# Designing a nanobody against a Methylobacterium DUF6894 protein

The target is a DUF6894 family protein from Methylobacterium.

Target sequence: MPGWPGPSRPETVAVARYFFEIENGGLHRDDTGAECRDLDEVRAIAVRTLTGIAAEEAVLHDRHTIAVAVRDAAGTSVLDVTLTLTAAWSRRPEA

Starting nanobody, numbered sequentially along the chain: QVQLVESGGGVVQAGGSLRLSCAASGSGYKILEMAWYRQAPGNVRRLVAAIDTLGGATNYEDSVRGRFTISRDNAENTVSLQMNSLKPEDTAIYYCNVHSIYRPRYPVSDSWGQGTQVTVSS

Folding the sequences together gives this model.
Amino acid sequence: MPGWPGPSRPETVAVARYFFEIENGGLHRDDTGAECRDLDEVRAIAVRTLTGIAAEEAVLHDRHTIAVAVRDAAGTSVLDVTLTLTAAWSRRPEA
Amino acid sequence: QVQLVESGGGVVQAGGSLRLSCAASGSGYKILEMAWYRQAPGNVRRLVAAIDTLGGATNYEDSVRGRFTISRDNAENTVSLQMNSLKPEDTAIYYCNVHSIYRPRYPVSDSWGQGTQVTVSS
């Protein structure tokens, strides 16, 4: 269980730095990272990043895919999140 | 980068109330999460409360649940912490914390305020 502080610790799961690489028509590398208090925060940040980008861009395309790949400081993959919007007309609109 | 301005700390008697405020500013940033942490002397910084940017879901440390309320004004990118029924154990430096992305490059970042002292006397 990544981030688990162990059975005898009453405090929060270990704060660590995570790197959020974003694929959105091209790769956006993350060389800086951000500290997150636990893996629930990591997941929330990744999802909010995807939904935020989608809210700005998804209306422009019939298919739009955005992905976040999260790695820890050791380079280990922690989480992969993908969001895909597919729009298909039931009746073709006038061009 | 996101700039944070904290206010509202001070000295108060046990059983009293304080309201902390943190305003986040900067161009090109989208706020993902806002939170308050605290650090008592000789201890590590710990989460007090967090609020998400979409549904307003909140998360509280067990010792403050029912006494503290975190709220957010999305229009002003301001997070507040209403602290009621204060106890001497709540004495700490309180820090505002923000996770954000910067467009167009999309780096996720975390930013911290400078801290505001809360002292609860008995």
């Amino acid at each position: 269980m990544p981030g688990w502080p162990g059975p005898s610790r009453p405090e929060t799961v270990a704060v660590a730095r995570y790197f959020f690489e974003i694929e959105n028509g091209g790769l956006h590398r993350d060389d800086t990272g951000a500290e997150c208090r636990d893996l629930d925060e990591v997941r929330a940040i990744a999802v909010r990043t995807l939904t935020g980008i989608a809210a700005e861009e998804a209306v422009l395309h019939d298919r739009h895919t955005i992905a976040v790949a999260v790695r820890d400081a050791a380079g280990t993959s922690v989480l992969d999140v993908t969001l895909t919007l597919t729009a298909a007309w039931s009746r073709r609109p006038e061009a | 980068q996101v700039q944070l301005v904290e206010s509202g700390g001070g000295v108060v008697q046990a059983g009293g109330s304080l309201r902390l405020s943190c305003a986040a500013s900067g161009s090109g940033y989208k706020i993902l999460e806002m939170a308050w942490y605290r650090q008592a002397p000789g201890n590590v910084r710990r989460l007090v409360a967090a609020i998400d940017t979409l549904g307003g879901a909140t998360n509280y440390e067990d010792s403050v649940r029912g006494r503290f309320t975190i709220s957010r004004d999305n229009a002003e990118n301001t997070v507040s912490l209403q602290m009621n029924s204060l106890k001497p154990e709540d004495t700490a430096i309180y820090y505002c914390n923000v996770h954000s992305i910067y467009r167009p490059r999309y780096p996720v970042s975390d930013s911290w305020g400078q801290g505001t002292q809360v002292t609860v006397s008995s």

Every structure and every conclusion about binding here is a computational prediction, not a measurement.

## Design 1: K30R

Problem: True or false: K30R, in CDR1, boosts the binder's predicted affinity.

Solution: False; predicted affinity stays about level. The binder's Lys30 rests against Gly52 on the target's helix. Arginine keeps that contact and adds a salt bridge to the target's Glu56, but the new pairing brings no clear benefit. The starting nanobody remains the template, the best design so far.

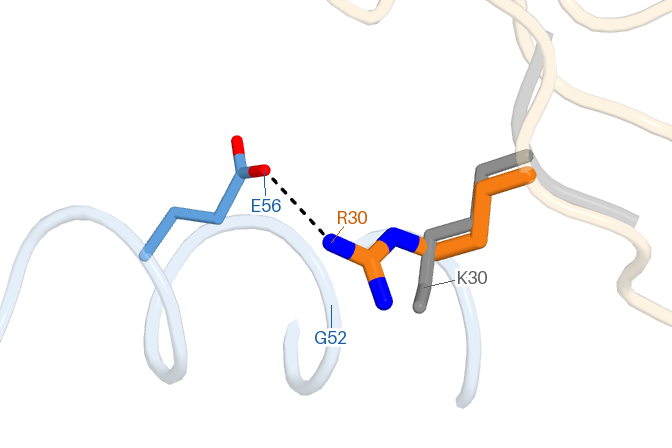
K30R beside the target's Gly52 and Glu56, with the old side chain gray, the new one orange and target residues blue. Each close-up shows one of several predicted models, with close polar atoms joined by dashes; some don't hold up in repeat predictions, and the text doesn't count them.

## Design 2: I101F and D110N

Problem: True or false: the I101F/D110N variant is expected to outperform the template.

Solution: True. In CDR3, Ile101 only grazes the target's Thr49, whereas the larger phenylalanine lies against helix residues Thr49, Gly52 and Ile53. The binder's Asp110 forms a salt bridge with the target's Arg17 but sits near the like-charged Glu35. Neutral asparagine gives up the bridge, keeps the hydrogen bond to Glu35's backbone and adds another to that residue. The binder's Trp112 also gains a hydrogen bond to Glu35.

Fuller packing and less repulsion may both help, though their shares cannot be separated. Both changes enter the template.

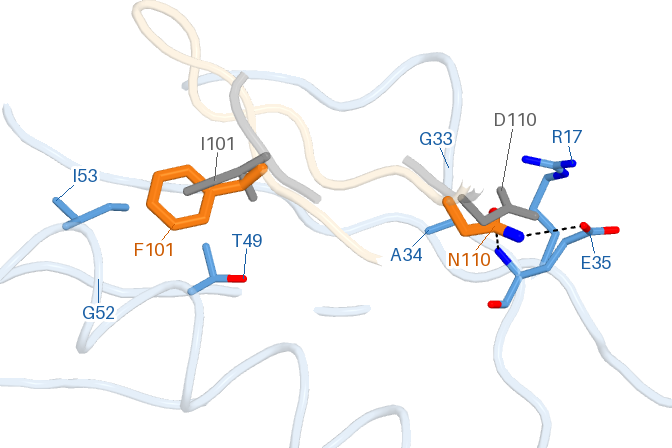
I101F and D110N, with target residues including Arg17, Glu35, Thr49, Gly52 and Ile53.

## Design 3: D52E and N110I

Problem: What do D52E and N110I do to predicted binding?

Solution: It becomes weaker. In CDR2, Asp52 has a salt bridge with the target's Arg48, which the longer glutamate merely brushes. Ile110 meets the target's Ala34 and Ile45, but both hydrogen bonds to Glu35 vanish. The binder shifts, and its Glu33 trades the target's Arg37 for Arg48. The lost polar contacts are a plausible cause, and the template stands.

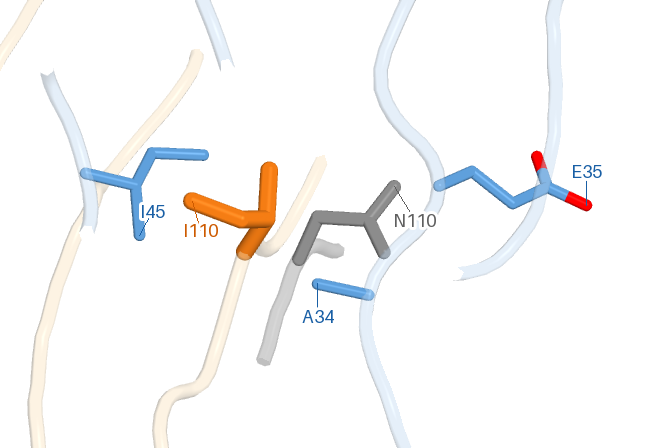
N110I with the target's Ala34, Glu35 and Ile45.

## Design 4: F101V

Problem: Is F101V good or bad news for predicted binding?

Solution: Very bad news: predicted binding falls steeply. The binder's Phe101 covers the target's Thr49, Gly52 and Ile53. With valine, no reliable bound arrangement emerges, so there are no new contacts to inspect. Presumably the short side chain cannot span this stretch of helix. Phenylalanine stays.

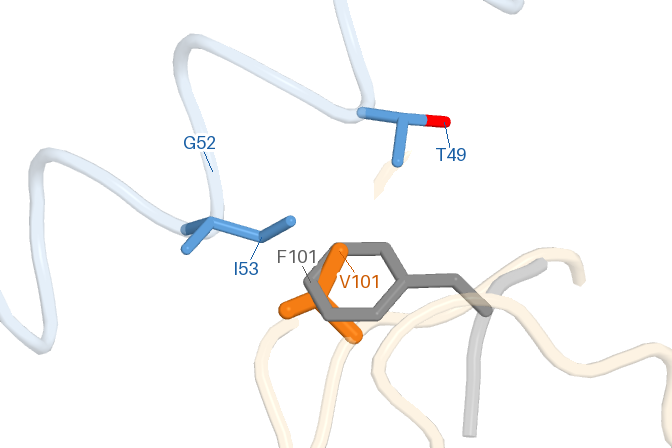
F101V with the target's Thr49, Gly52 and Ile53.

## Design 5: V108I

Problem: How does V108I, in CDR3, alter the modelled interaction?

Solution: It diminishes it. The binder's Val108 sits against Phe20 on a target strand and Thr49 on the helix. Isoleucine keeps both and also reaches the target's Ile45, so the contacts alone do not explain the loss. The space may be too tight for an extra carbon. Valine stays.

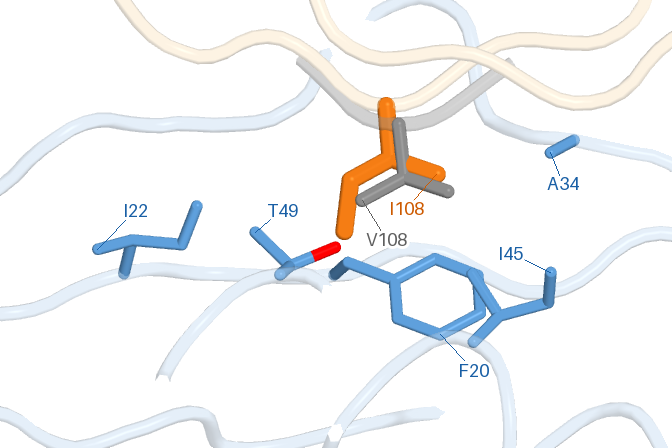
V108I among the target's Phe20, Ile22, Ala34, Ile45 and Thr49.

## Design 6: K30R

Problem: True or false: K30R raises the predicted affinity of the current template.

Solution: True, it goes up. Here the binder's Lys30 already has a salt bridge with the target's Glu56. Arginine keeps it and also nestles against that residue, while the binder's Tyr106 gains contact with the target's Glu57. Since the same change is neutral in design 1, its value seems to depend on the rest of the binder, which now carries Phe101 and Asn110. Arg30 joins the template.

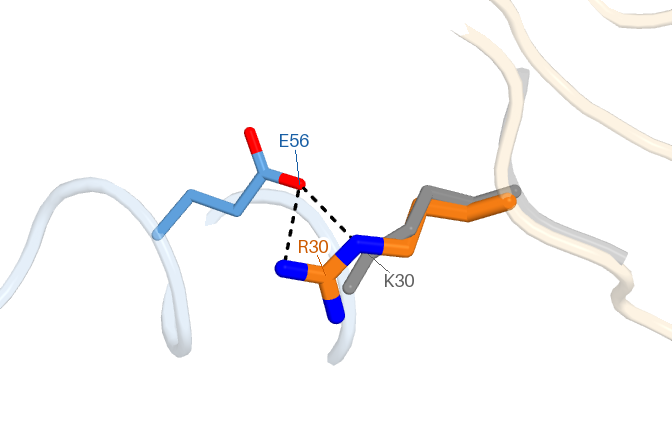
K30R with the target's Glu56.

## Design 7: G55T, R105K and P107S

Problem: True or false: the G55T/R105K/P107S variant beats the template in predicted binding.

Solution: True, it comes out ahead. Neither position 55 in CDR2 nor 107 in CDR3 has a lasting target contact before or after, and Lys105 touches the target's His28 less than arginine does.

The new contacts lie elsewhere: the binder's Arg30 reaches the target's Gly52, Phe101 trades Gly52 for Ile22, and Arg103 gains a salt bridge with Glu57. The loops may settle differently, but no single change can take the credit. All three enter the template.

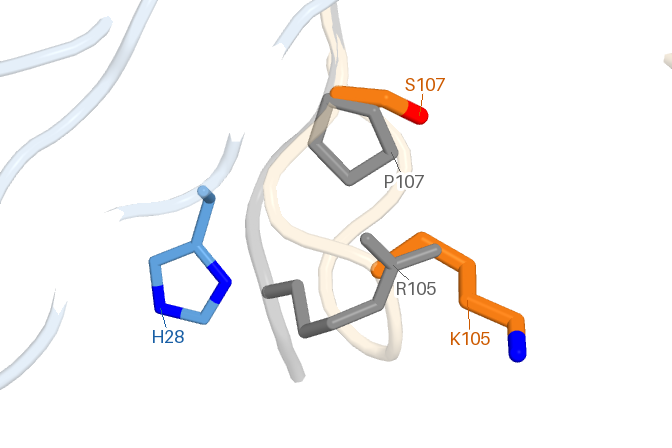
R105K and P107S, with the target's His28.

## Design 8: D52N, N59D and N110Q

Problem: What consequence do D52N, N59D and N110Q have for modelled binding?

Solution: It weakens. The binder's Asp52 no longer has a steady partner, and asparagine only skims the target's Ala44. Asp59, also in CDR2, turns a faint contact with the target's Arg37 into a salt bridge. The longer Gln110 keeps the bond to the backbone of the target's Glu35 but loses the second hydrogen bond. Framework contacts with the target's loop at Thr12 and Val15 also disappear. These losses may outweigh the new bridge, and the template is kept.

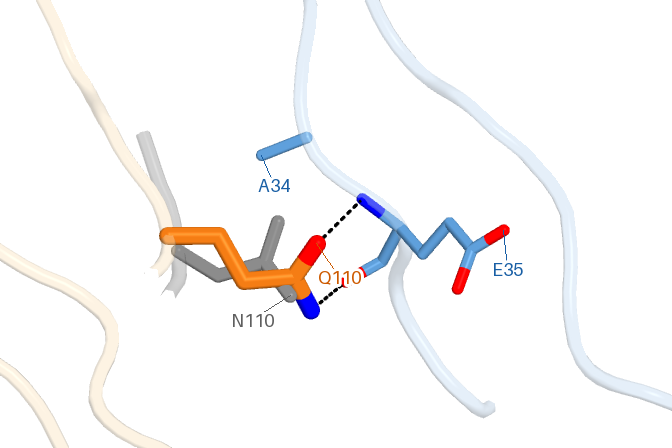
N110Q with the target's Ala34 and Glu35.

## Design 9: Y106W, V108I and N110L

Problem: Are Y106W, V108I and N110L good or bad news for expected binding?

Solution: Bad news, by a wide margin. Tryptophan still lies against the target's Asn24, His28 and Ile53, but lacks tyrosine's hydrogen bonds to Asn24 and Glu57. Ile108 again adds the target's Ile45, and Leu110 swaps the hydrogen bonds with Glu35 for contact with Ala34 and Ile45. The binder moves out of its former position. Nonpolar contact seems a poor replacement for these hydrogen bonds, although V108I is also unfavorable alone. None is kept.

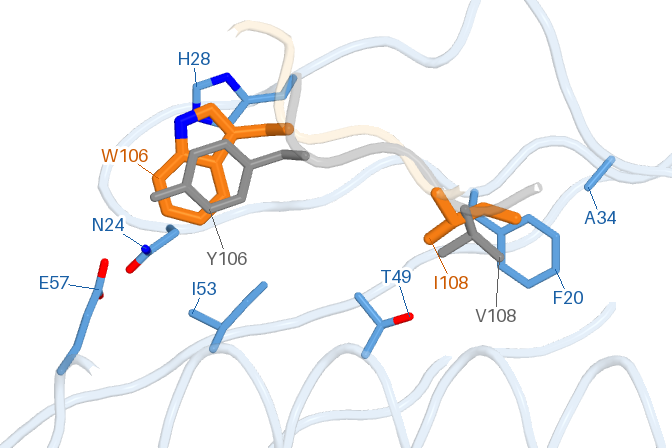
Y106W and V108I, with target residues including Phe20, Asn24, His28, Thr49 and Glu57.

## Design 10: H99N

Problem: State how H99N, in CDR3, alters the predicted interaction.

Solution: The predicted interaction is greatly diminished. The binder's His99 hydrogen-bonds to the backbone of the target's Glu35 and leans on Ile45, linking strand and helix. The smaller asparagine loses the bond and hardly reaches Ile45 or Arg48. The binder shifts, separating its Leu32 from Ile45 and its Glu33 from the target's Arg37. Histidine probably anchors the orientation, and it stays.

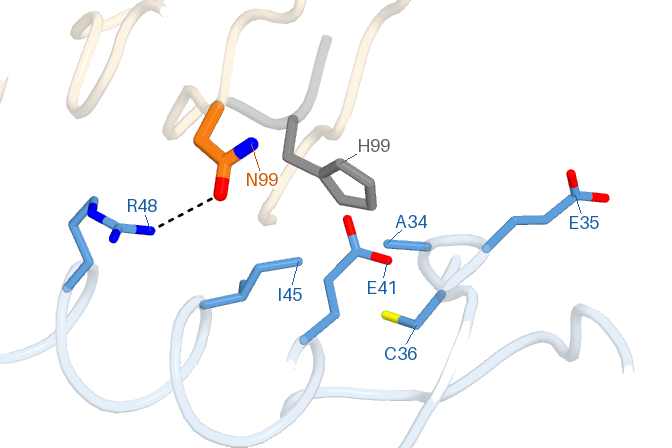
H99N, with target residues including Glu35, Ile45 and Arg48.

## Design 11: R30K, L32M and T53W

Problem: True or false: R30K, L32M and T53W together lift computed affinity.

Solution: False; it goes down. Lys30 keeps the salt bridge with the target's Glu56 but loses Gly52. In CDR1, Met32 meets the target's Ile45 and Arg48 just as leucine does, and position 53 in CDR2 has no stable contact either way. The binder's Phe101 also loses the target's Ile22, and Arg103 its bridge to Glu57. Which change is responsible is unclear, and the template stands.

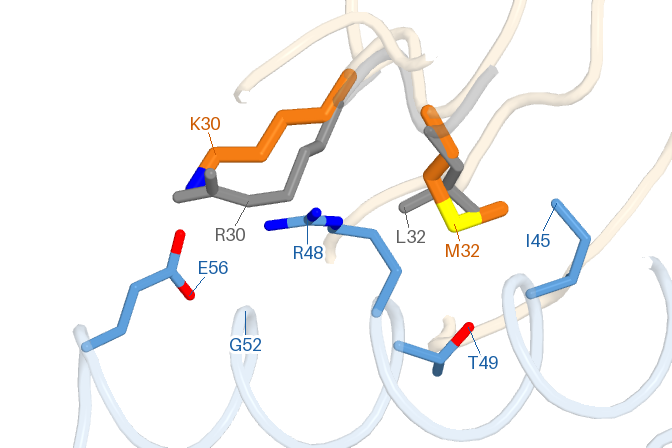
R30K and L32M, with target residues including Ile45, Arg48, Gly52 and Glu56.

## Design 12: R30K, T58I and K105R

Problem: True or false: the R30K/T58I/K105R variant would outperform the template.

Solution: False; the two are predicted to roughly tie. Lys30 gives up the target's Gly52 and the salt bridge with Glu56. Position 58 in CDR2 has no persistent partner, and either residue at 105 just grazes the target's His28. The binder's Arg103 gains packing against Glu56, while its Arg45 lets go of the target's loop from Thr12 to Ala14. The contacts do not show why these losses cost so little. The template is unchanged.

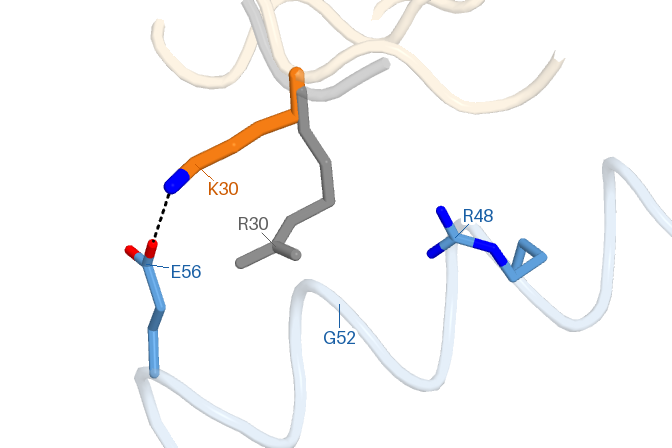
R30K with the target's Arg48, Gly52 and Glu56.

## Design 13: D52E and F101L

Problem: What follows for predicted binding from D52E and F101L?

Solution: It becomes much weaker. Glu52 replaces an unengaged aspartate and scarcely meets the target's Arg48. Where Phe101 spans the target's Ile22, Thr49 and Ile53, leucine reaches only Ile53, and the binder is displaced. Losing the ring is a likely cause, consistent with F101V, though D52E may contribute. Neither is kept.

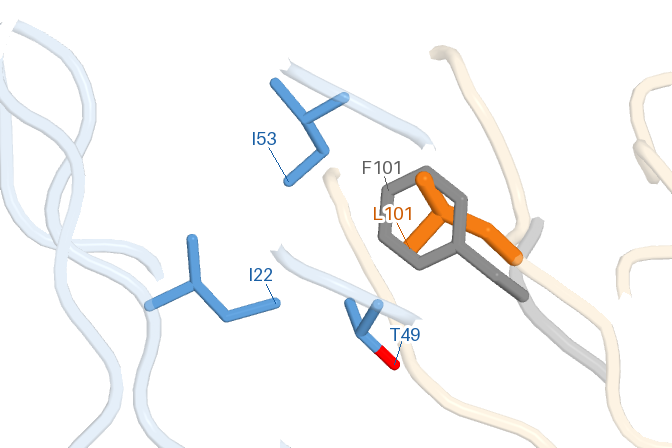
F101L with the target's Ile22, Thr49 and Ile53.

## Design 14: A50G, L54A and Y106D

Problem: Are A50G, L54A and Y106D good or bad news for modelled binding?

Solution: Bad news: it suffers. In CDR2, Gly50 loses a faint touch on the target's Arg37, and Ala54 gives up most of leucine's contact with Arg48. Asp106 keeps the hydrogen bond to the target's Asn24 but loses His28, and puts a negative charge near Glu57, tyrosine's former hydrogen-bond partner. Repulsion and thinner packing may both matter. The template stands.

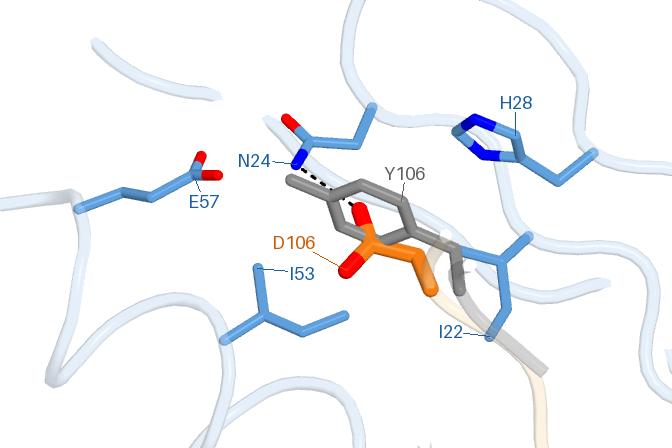
Y106D with the target's Ile22, Asn24, His28, Ile53 and Glu57.

## Design 15: V108F

Problem: How does V108F alter the computed interaction?

Solution: It diminishes it sharply. Phenylalanine adds the target's Ile22 and Ile45 to valine's partners, Phe20 and Thr49, but the binder's framework loses contacts with the target's Thr12 and Val15. Taken with V108I, this suggests a snug site where extra bulk disturbs the wider fit. Valine stays.

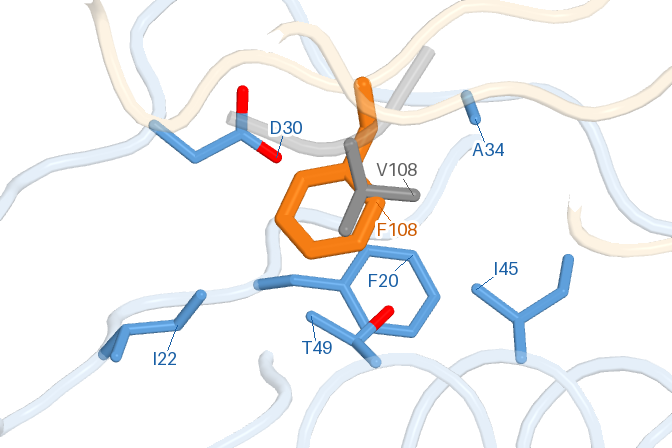
V108F, with target residues including Phe20, Ile22, Ile45 and Thr49.

## Design 16: N59G, H99N and F101L

Problem: True or false: N59G, H99N and F101L increase predicted affinity.

Solution: False; it drops heavily. In the template, Asn59 only brushes the target's Arg37, while His99 holds Glu35 and Ile45, and Phe101 covers Ile22, Thr49 and Ile53. The variant yields no dependable complex. Removing both rings probably explains this, as H99N is very costly even alone. The template is kept.

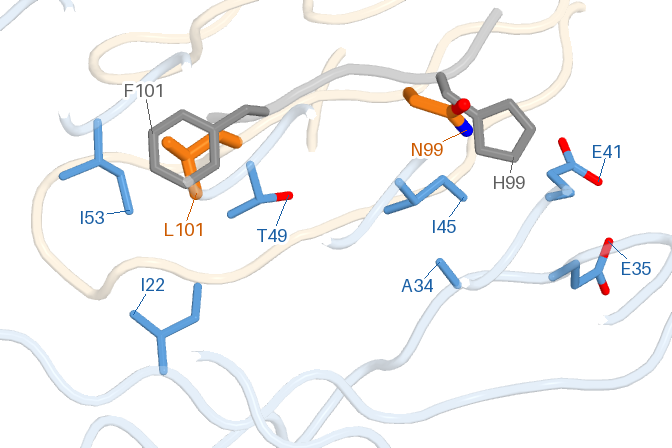
H99N and F101L, with target residues including Ile22, Glu35, Ile45, Thr49 and Ile53.

## What the target wants

Design 7 is the best overall, carrying K30R, G55T, I101F, R105K, P107S and D110N. It is predicted to bind far better than the starting nanobody, with a confidently modelled interface.

Final sequence: QVQLVESGGGVVQAGGSLRLSCAASGSGYRILEMAWYRQAPGNVRRLVAAIDTLTGATNYEDSVRGRFTISRDNAENTVSLQMNSLKPEDTAIYYCNVHSFYRPKYSVSNSWGQGTQVTVSS

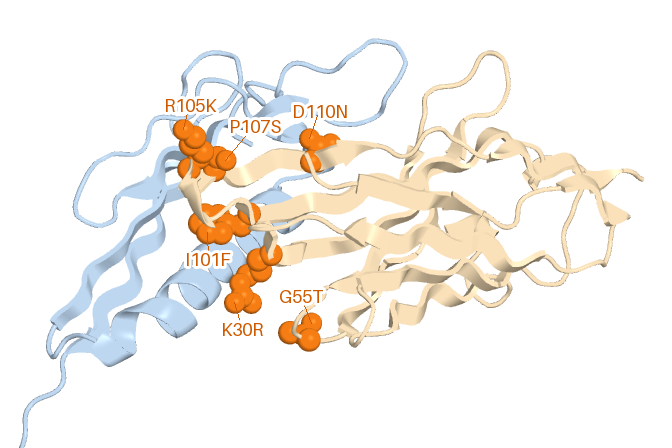
The final complex, with the target pale blue, the binder pale orange and side chains that differ from the start as orange spheres.

The predictions favor a CDR3 that spans the target's strands and helix. They prefer histidine at binder position 99 to hold Glu35 and Ile45, an aromatic ring at 101 to cover Ile22, Thr49 and Ile53, and a compact valine at 108 against Phe20 and Thr49. Changes tested only in combination also point to neutral asparagine at 110 for the target's Glu35, and tyrosine at 106 for its Asn24 and Glu57.

The binder's Arg30 and Arg103 complement the acidic Glu56 and Glu57, though the advantage of Arg30 depends on context. Around this core, the binder's Leu32 rests on the target's Ile45 and Arg48, its Glu33 pairs with Arg37, and its framework holds the loop from Thr12 to Val15.

The predictions discourage shrinking positions 99 or 101 and enlarging 108. More tentatively, they argue against nonpolar side chains at 110 and negative charge beside the target's Glu35 or Glu57.